Swapping side chains on a minibinder for an L,D-transpeptidase domain

The starting design is a 79-residue minibinder that lays its first helix across the loops and strands of its target, an L,D-TPase catalytic domain-containing protein. A loop and a second helix add further contacts. All structures and binding effects here are computed, not measured.

Target sequence: MKAVAAWACALVMGAAAAAETPRSAAEALVGHVRATQDAGGRPWAVVDKGAAKLSVFDAEGRLVAEAPVLLGLARGDDSVPGVGERAAHLPPGERTTPAGRFEAEPGRNLRGETVVWVDYDTAFAIHRLRPAPASERRPQRLASPTPADNRISAGCVVVEPGFFEKVVLAQLGRGHSVVYVLPETRDWRTLFADPG

Starting binder: MSEKERRKLAIKKRLLYPYRKLSAMVQQDIEEGDEDKDANSEAGKKRKKKRKKFNKFLEKLLKPIIKALEKFFKKLDKL

Co-folded model of the target and the binder:
Amino acid sequence: MKAVAAWACALVMGAAAAAETPRSAAEALVGHVRATQDAGGRPWAVVDKGAAKLSVFDAEGRLVAEAPVLLGLARGDDSVPGVGERAAHLPPGERTTPAGRFEAEPGRNLRGETVVWVDYDTAFAIHRLRPAPASERRPQRLASPTPADNRISAGCVVVEPGFFEKVVLAQLGRGHSVVYVLPETRDWRTLFADPG
Amino acid sequence: MSEKERRKLAIKKRLLYPYRKLSAMVQQDIEEGDEDKDANSEAGKKRKKKRKKFNKFLEKLLKPIIKALEKFFKKLDKL
């Protein structure tokens, strides 16, 4: 009698914790994408700006790997109109990684290096860490355990080169993919979910 | 939005796509930083200057094309 009751309590508590309360907005979004098959059989990725993290998923929705990222210097979810054609360095307050659902594709930058283009209108790509002015301390920022330190780019999501080559290109570099960038100023459901 | 409006938007996006892509590549090249291994050498400084000049030339070429296409489609939407 007592042993059966203890097992039932443990099962209920374990099931409730696992099934009903995602630990973060990123976990909730991942559950939503899987449940609705929103990526449509394509590889996909989630950018968690608060954690400064990229999670990469295969076409079956399985987590392949995740890594820290550099991201836009400015907090916020909306890019200023015209940032993708400014033809000049952006001021600090405009260096935003936009939130949203993006249909991404591999391509090249002007130096012939492969990148994953997330949004052309805002010049937003996922690319490898490259040599940069030493004053920006990009390698140190990427290694930092403090997500606020990872904010330095003009808006692009920047990953360690080995992770880019072995994970990002393996999934997102083969064709069209979907990249989800979590908002940090509002509920992600206002951007991605379609109740209909 | 009507099916006709969706088709017009899709055509507009398809026609603007090559110019939007190149403009994005130019903006990203400006923002990525210019740190080659020899960025502080005379050869590295010359390459950086050439790249900046080329990027400015491309943007000067692209902006009026994009604006003209956007203006054209704005007029078309009113018809």
């Amino acid at each position: 009698m007592k042993a059966v009751a203890a097992w039932a309590c443990a099962l209920v508590m374990g099931a409730a914790a696992a099934a009903e309360t995602p630990r973060s907005a990123a976990e909730a979004l991942v559950g939503h994408v899987r449940a609705t098959q929103d990526a449509g059989g394509r590889p996909w990725a989630v950018v968690d700006k608060g954690a400064a993290k990229l999670s990469v998923f295969d076409a079956e929705g399985r987590l392949v790997a995740e890594a820290p990222v550099l991201l836009g210097l400015a907090r916020g979810d909306d890019s200023v109109p015209g940032v993708g054609e400014r033809a000049a360095h952006l001021p600090p307050g405009e260096r935003t990684t936009p939130a949203g659902r993006f249909e991404a594709e591999p391509g090249r930058n002007l130096r012939g290096e492969t990148v994953v283009w997330v949004d052309y209108d805002t010049a937003f790509a996922i690319h490898r860490l490259r040599p940069a002015p030493a004053s920006e301390r990009r390698p140190q920022r990427l290694a930092s355990p403090t997500p606020a330190d990872n904010r330095i780019s003009a808006g692009c999501v920047v990953v360690e080169p080995g992770f880019f080559e072995k994970v990002v290109l393996a999934q997102l570099g083969r064709g069209h993919s979907v990249v989800y960038v979590l908002p940090e100023t509002r509920d992600w459901r206002t951007l991605f979910a379609d109740p209909g | 939005m009507s099916e006709k409006e969706r088709r017009k938007l899709a055509i507009k996006k398809r026609l603007l796509y090559p110019y939007r892509k190149l403009s994005a590549m130019v903006q990203q090249d400006i923002e990525e930083g210019d740190e080659d291994k020899d960025a502080n050498s005379e050869a590295g400084k010359k390459r950086k200057k050439k790249r900046k000049k080329f990027n400015k030339f491309l943007e000067k070429l692209l902006k009026p094309i994009i604006k003209a296409l956007e203006k054209f489609f704005k007029k078309l939407d009113k018809l």

On helix 1, Ala24, Met25 and Gln28 gather around the target's Trp117, while Gln27, Ile30 and Glu31 follow the target loop from Gly84 to Leu90. Arg20 pairs with the target's Glu85 and Asp121, and Asp29 with its Arg111. Throughout, residues numbered above 79 belong to the target and the rest to the binder. Each mutant is made from, and compared with, the best design so far, called the parent.

1. The swap p.Glu32Asn neutralizes a helix 1 residue that only grazes the target's His127 and Arg130. Its predicted binding outlook: likely neutral. Asn32 rests against Arg130, but Asp34 loses its salt bridge to Arg111, perhaps an even trade. The parent stays.

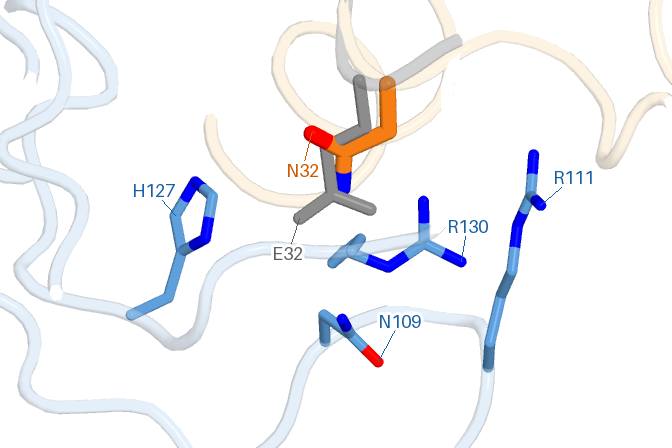
Close-up of p.Glu32Asn, with the old side chain gray, the new one orange, and target residues including His127 and Arg130 blue. Here and below, any dashes link polar atoms that lie close in one sampled model; the text goes by what most predictions agree on, which may be fewer bonds.

2. At the same lightly engaged position, p.Glu32Asp keeps the charge on a shorter side chain. With this swap, the binder is predicted to be on par with the parent. Asp32 hydrogen-bonds to His127, a gain possibly offset by salt bridges lost at the target's Arg95 and Arg111.

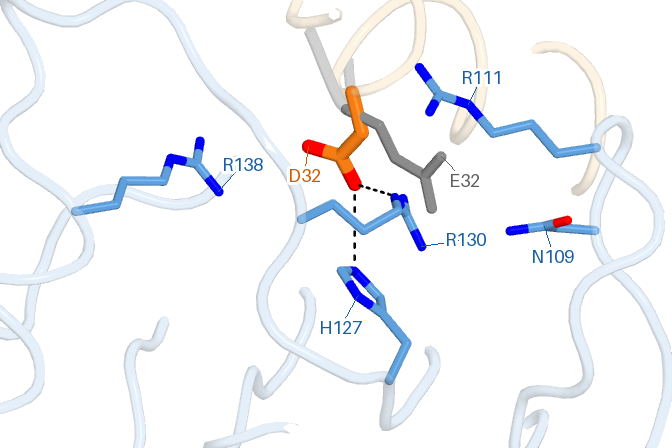
The p.Glu32Asp swap beside the target's His127, Arg130 and Arg138.

3. In p.Val26Leu/p.Gln27Met/p.Asn55Thr, Val26 and Asn55 start at the fringe of the target's Leu110, while Gln27 hydrogen-bonds to the backbone of Arg86, Ala87 and Ala88. My guess from the modelling is that binding is unchanged. Leu26 meets Ala87 and Leu110, Met27 reaches Leu90, and Thr55 finds no lasting partner. Nonpolar packing may make up for the lost hydrogen bonds.

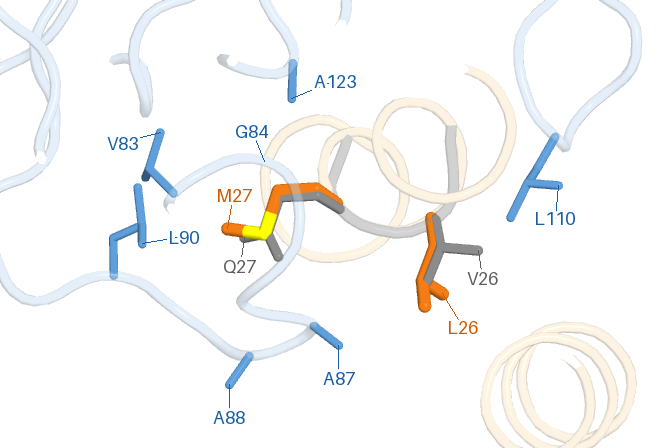
The p.Val26Leu/p.Gln27Met swaps with the target's Ala87, Leu90 and Leu110.

4. The mutant p.Gln27Tyr/p.Glu35Asp/p.Glu59Val changes that same glutamine, a loop residue lying along the target's Pro131 to Pro133, and a helix 2 acid near its Glu85. For the complex, this variant is computed to be affinity-neutral. Tyr27 reaches Leu90 and Val59 sits against Arg86 and Ala87, but Asp35 leaves the prolines. Lost contacts may cancel any relief from charge repulsion.

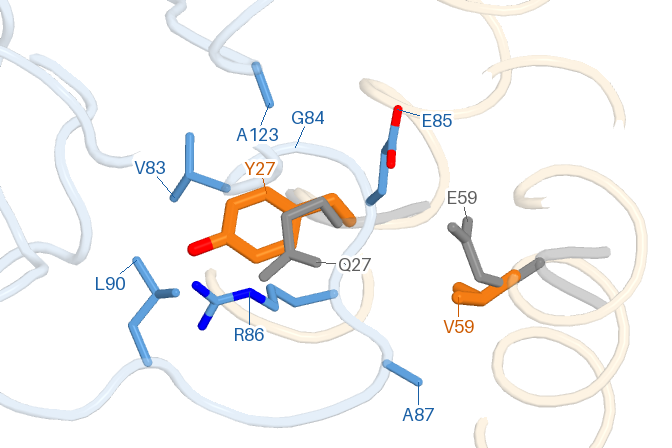
The p.Gln27Tyr/p.Glu59Val swaps with the target's Glu85, Arg86, Ala87 and Leu90.

5. With p.Tyr17Arg/p.Gln28Leu/p.Arg51Glu, the outgoing residues are a tyrosine on the target's Glu105 and Tyr120, a glutamine on Trp117 and Cys156, and an arginine beside Arg111. The predicted outcome is no real change in binding. Arg17 forms a salt bridge with Glu105, Leu28 stays on Trp117, and Glu51 hardly reaches Arg111, so the charge reversal seems to buy little.

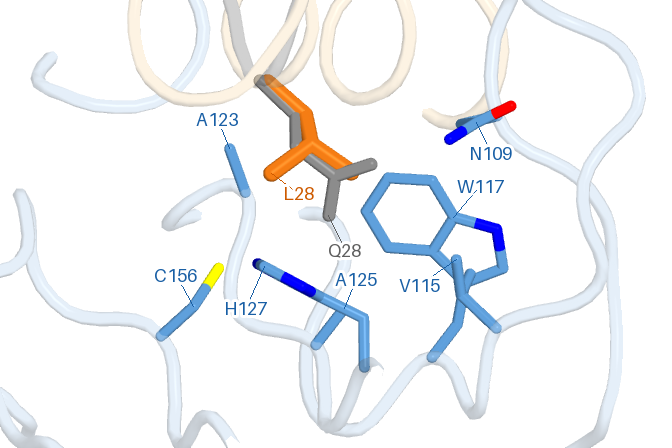
The p.Gln28Leu swap among the target's Trp117, His127 and Cys156.

6. The swap p.Arg20Lys replaces the helix 1 arginine that bridges the target's Glu85 and Asp121. Predicted binding outlook: likely positive. Lys20 keeps the salt bridge to Asp121 and nestles against it, while Tyr17 loses some contacts. The smaller cation may fit better, though the contacts do not clearly explain the gain. This mutant becomes the parent.

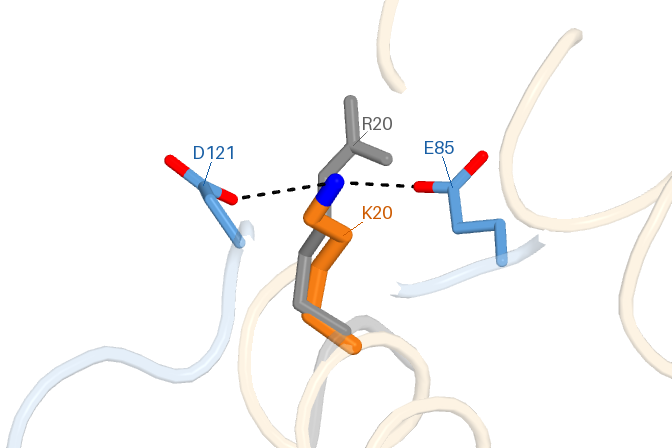
The p.Arg20Lys swap with the target's Glu85 and Asp121.

7. Next, p.Ser23Ala removes a helix 1 hydroxyl that hydrogen-bonds to the backbone of the target's Gly84. The resulting binder is expected to match the parent. Ala23 and Ile66 now touch Glu85, suggesting that the hydrogen bond is replaceable.

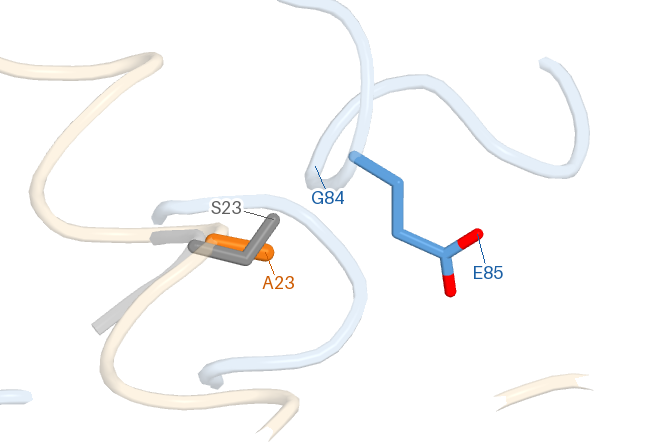
The p.Ser23Ala swap beside the target's Gly84 and Glu85.

8. The mutant p.Lys21His/p.Glu32Arg/p.Asp34Glu alters three charged residues. In the current parent, Lys21 lies on the target's Tyr120, Glu32 pairs with Arg138, and Asp34 pairs with Arg130. My prediction is that these swaps leave binding unchanged. His21 keeps Tyr120 and Glu34 drifts free. Arg32 sits near the like-charged Arg111 and Arg130, but a salt bridge to Glu113 may compensate.

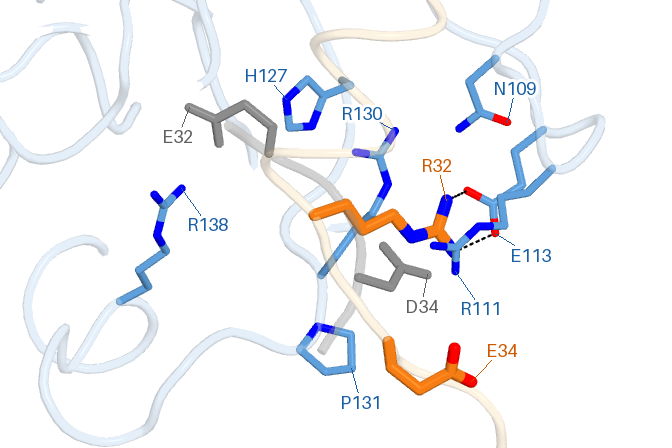
The p.Glu32Arg/p.Asp34Glu swaps with the target's Arg111, Glu113, Arg130 and Arg138.

9. In p.Asp34Gly/p.Phe54Arg/p.Glu59Val, the loop's Asp34 starts paired with the target's Arg130 but close to its acidic Glu113. On helix 2, Phe54 has no stable target contact and Glu59 touches Ala87. For the complex, this variant is predicted to be affinity-enhancing. Gly34 makes little contact, but the neighbouring Gly33 backbone hydrogen-bonds to Arg130. Arg54 reaches Leu110, and Val59 stays on Ala87. A more pliable, less acidic loop may help, although no swap can be credited alone. All three carry forward.

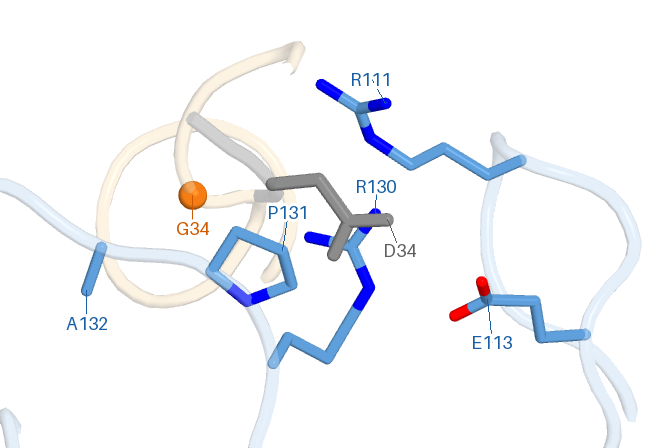
The p.Asp34Gly swap near the target's Arg111, Glu113 and Arg130.

10. The swap p.Ala24Lys puts a long, charged side chain where a methyl group sits among the target's Trp117, Tyr120 and Ala123. The modelled outcome is a loss of binding. Lys24 pairs with Glu85 but leaves Trp117, and Lys20 loses its hold on Asp121. The site probably suits a small residue, and the parent keeps alanine.

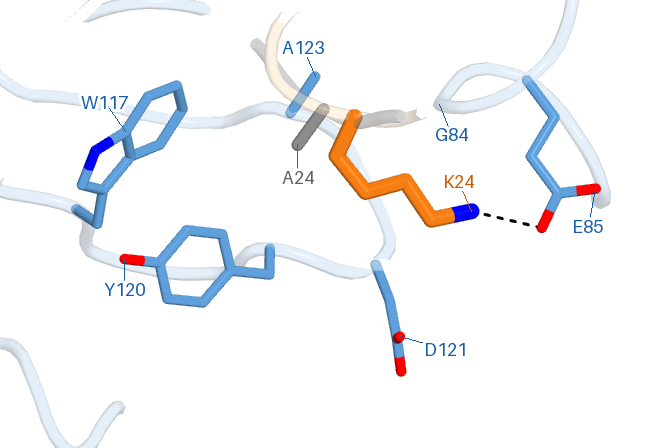
The p.Ala24Lys swap with the target's Glu85, Trp117, Tyr120 and Asp121.

11. On helix 2, p.Glu70Asp shortens an acid lying near the target's Glu85. Computed binding outlook: likely neutral. Asp70 remains near the same negative charge, so any repulsion presumably persists.

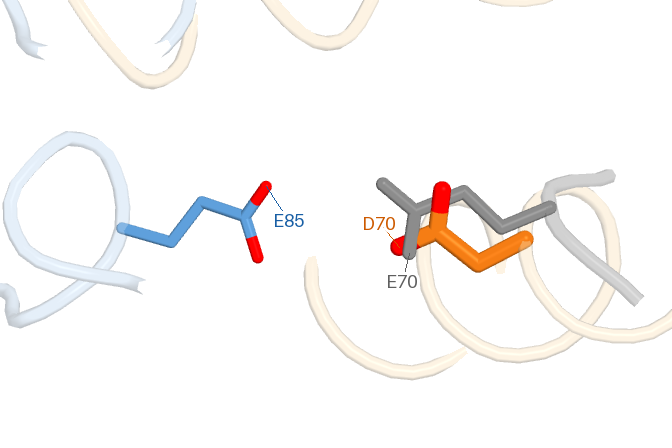
The p.Glu70Asp swap and the target's Glu85.

12. The mutant p.Gln28Trp/p.Glu31His replaces a glutamine resting on the target's Trp117 and a glutamate bonded to His89, Arg95 and the Leu90 backbone. This is predicted to be a better binder than the parent. Trp28 spreads across Asn109, Arg111, Trp117, His127 and Arg130, hydrogen-bonding to His127, while His31 lies against His89 and Leu90. The broad indole ring plausibly fills the site better, but the swaps are not tested separately. Both join the parent.

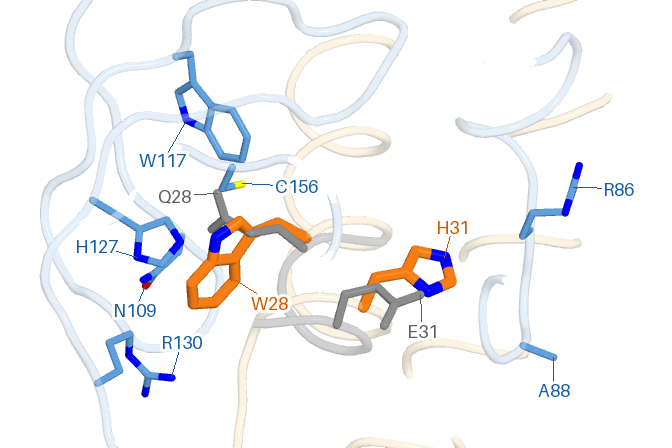
The p.Gln28Trp/p.Glu31His swaps with the target's Asn109, Trp117, His127 and Arg130.

13. In p.Met25Trp/p.His31Ala/p.Arg51Gln, Met25 starts on the target's Arg108 to Leu110 and Trp117, His31 on His89 and Leu90, and Arg51 beside Arg111. My guess from the modelling is that this set weakens binding. Trp25 and Gln51 hydrogen-bond to the Arg108 backbone and Arg111, respectively, but Ala31 lets go of His89 and Leu90. That lost packing, or the bulk at 25, may be responsible. The parent stays.

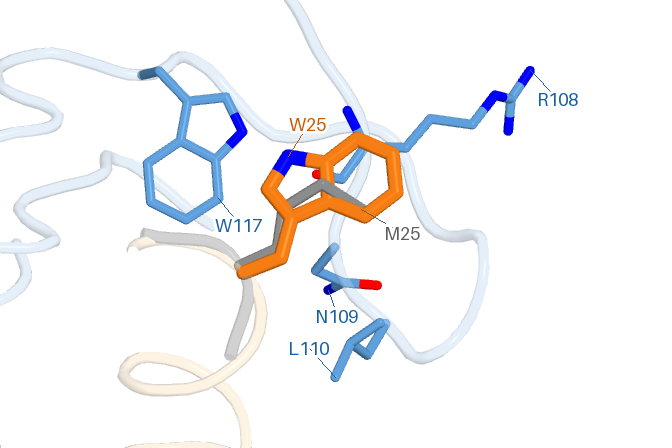
The p.Met25Trp swap against the target's Arg108, Asn109, Leu110 and Trp117.

14. The mutant p.Met25Glu/p.Gln27Met/p.Trp28Phe changes two residues on the target's Trp117, plus the glutamine along Gly84 to Arg86. For the complex, the variant is expected to be affinity-neutral. Glu25 retains Leu110 and Trp117, Met27 shifts toward Val83, and Phe28 covers Asn109, Trp117, His127 and Cys156. A smaller aromatic ring seems adequate in this company.

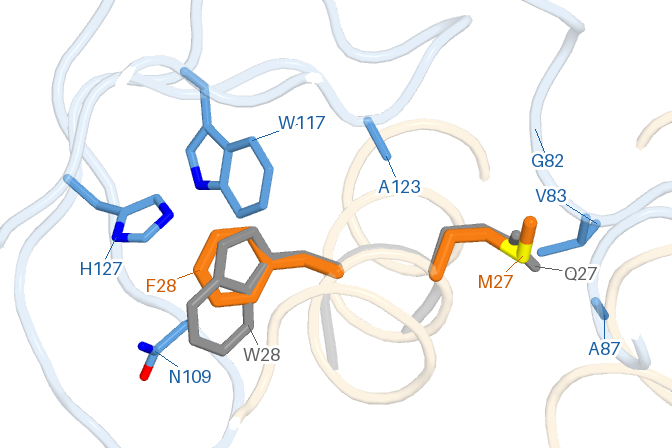
The p.Gln27Met/p.Trp28Phe swaps with the target's Val83, Ala87, Trp117 and His127.

15. With p.Ile30Thr/p.Glu32Asp/p.Glu35Arg, the outgoing Ile30 touches the target's Ala87, Glu32 bonds to Arg138 and the Ala154 backbone, and Glu35 lies along Pro131 and Pro133. The predicted outcome is a loss of binding. Thr30 keeps Ala87, Asp32 falls short of its partners, and Arg35 pairs with Glu136 but approaches the positive Arg138. Aspartate is tolerated in mutant 2, where Glu32 has little contact to lose, so length may matter only once this position is engaged. The other swaps could also contribute, and none is kept.

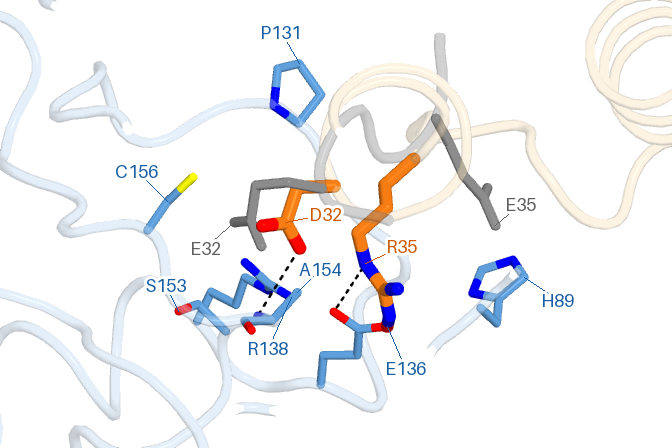
The p.Glu32Asp/p.Glu35Arg swaps near the target's Pro131, Glu136, Arg138 and Ala154.

16. The mutant p.Gln27Phe/p.Trp28Gln/p.Lys37Pro replaces the glutamine bonded to the target's Arg86 backbone, the tryptophan on Trp117 and His127, and a loop lysine skimming Pro131. Predicted binding outlook: likely neutral. Phe27 settles among Val83, Leu90, Ala123 and Ala154, Gln28 hydrogen-bonds to Asn109 and Arg130, and Pro37 makes no lasting contact. Added packing at 27 may offset the missing indole.

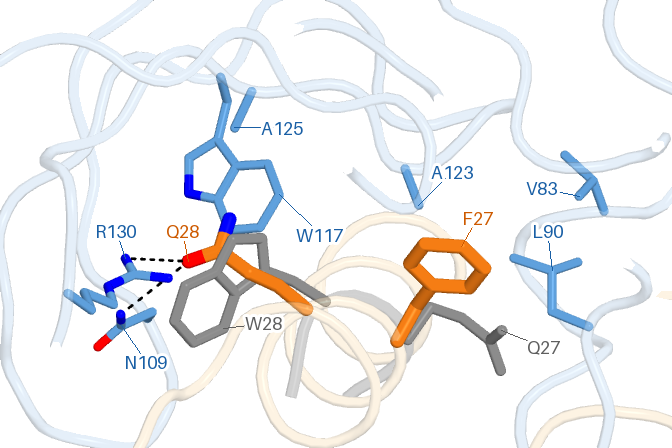
The p.Gln27Phe/p.Trp28Gln swaps with the target's Val83, Leu90, Asn109 and Trp117.

The best design overall is mutant 12, which carries p.Arg20Lys/p.Gln28Trp/p.Glu31His/p.Asp34Gly/p.Phe54Arg/p.Glu59Val. Its interface is modelled with confidence, and it is predicted to bind far better than the start.

Final binder: MSEKERRKLAIKKRLLYPYKKLSAMVQWDIHEGGEDKDANSEAGKKRKKKRKKRNKFLVKLLKPIIKALEKFFKKLDKL

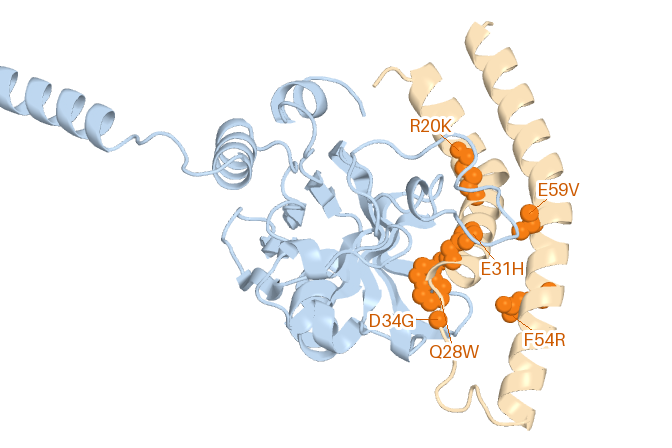
The whole final complex, with the target pale blue, the binder pale orange, and side chains that differ from the start as orange spheres.

The predictions favor an interface carried by helix 1. They prefer lysine to arginine at 20, facing the target's Asp121, and a small residue at 24, against Trp117 and Tyr120. They also favor tryptophan at 28, over Trp117 and His127, together with histidine at 31, on His89 and Leu90. Smaller residues at 28 hold up in mutants with a nonpolar side chain at 27, itself a tolerant position. Glutamate at 32 reaches Arg138, and Gly34, Arg54 and Val59 are favored as a set.

The clearest thing to avoid is lysine at 24. With less certainty, since the swaps come in groups, the predictions also argue against trimming 31 to alanine while enlarging 25, and against shortening 32 while placing a positive charge at 35, near the target's Arg138.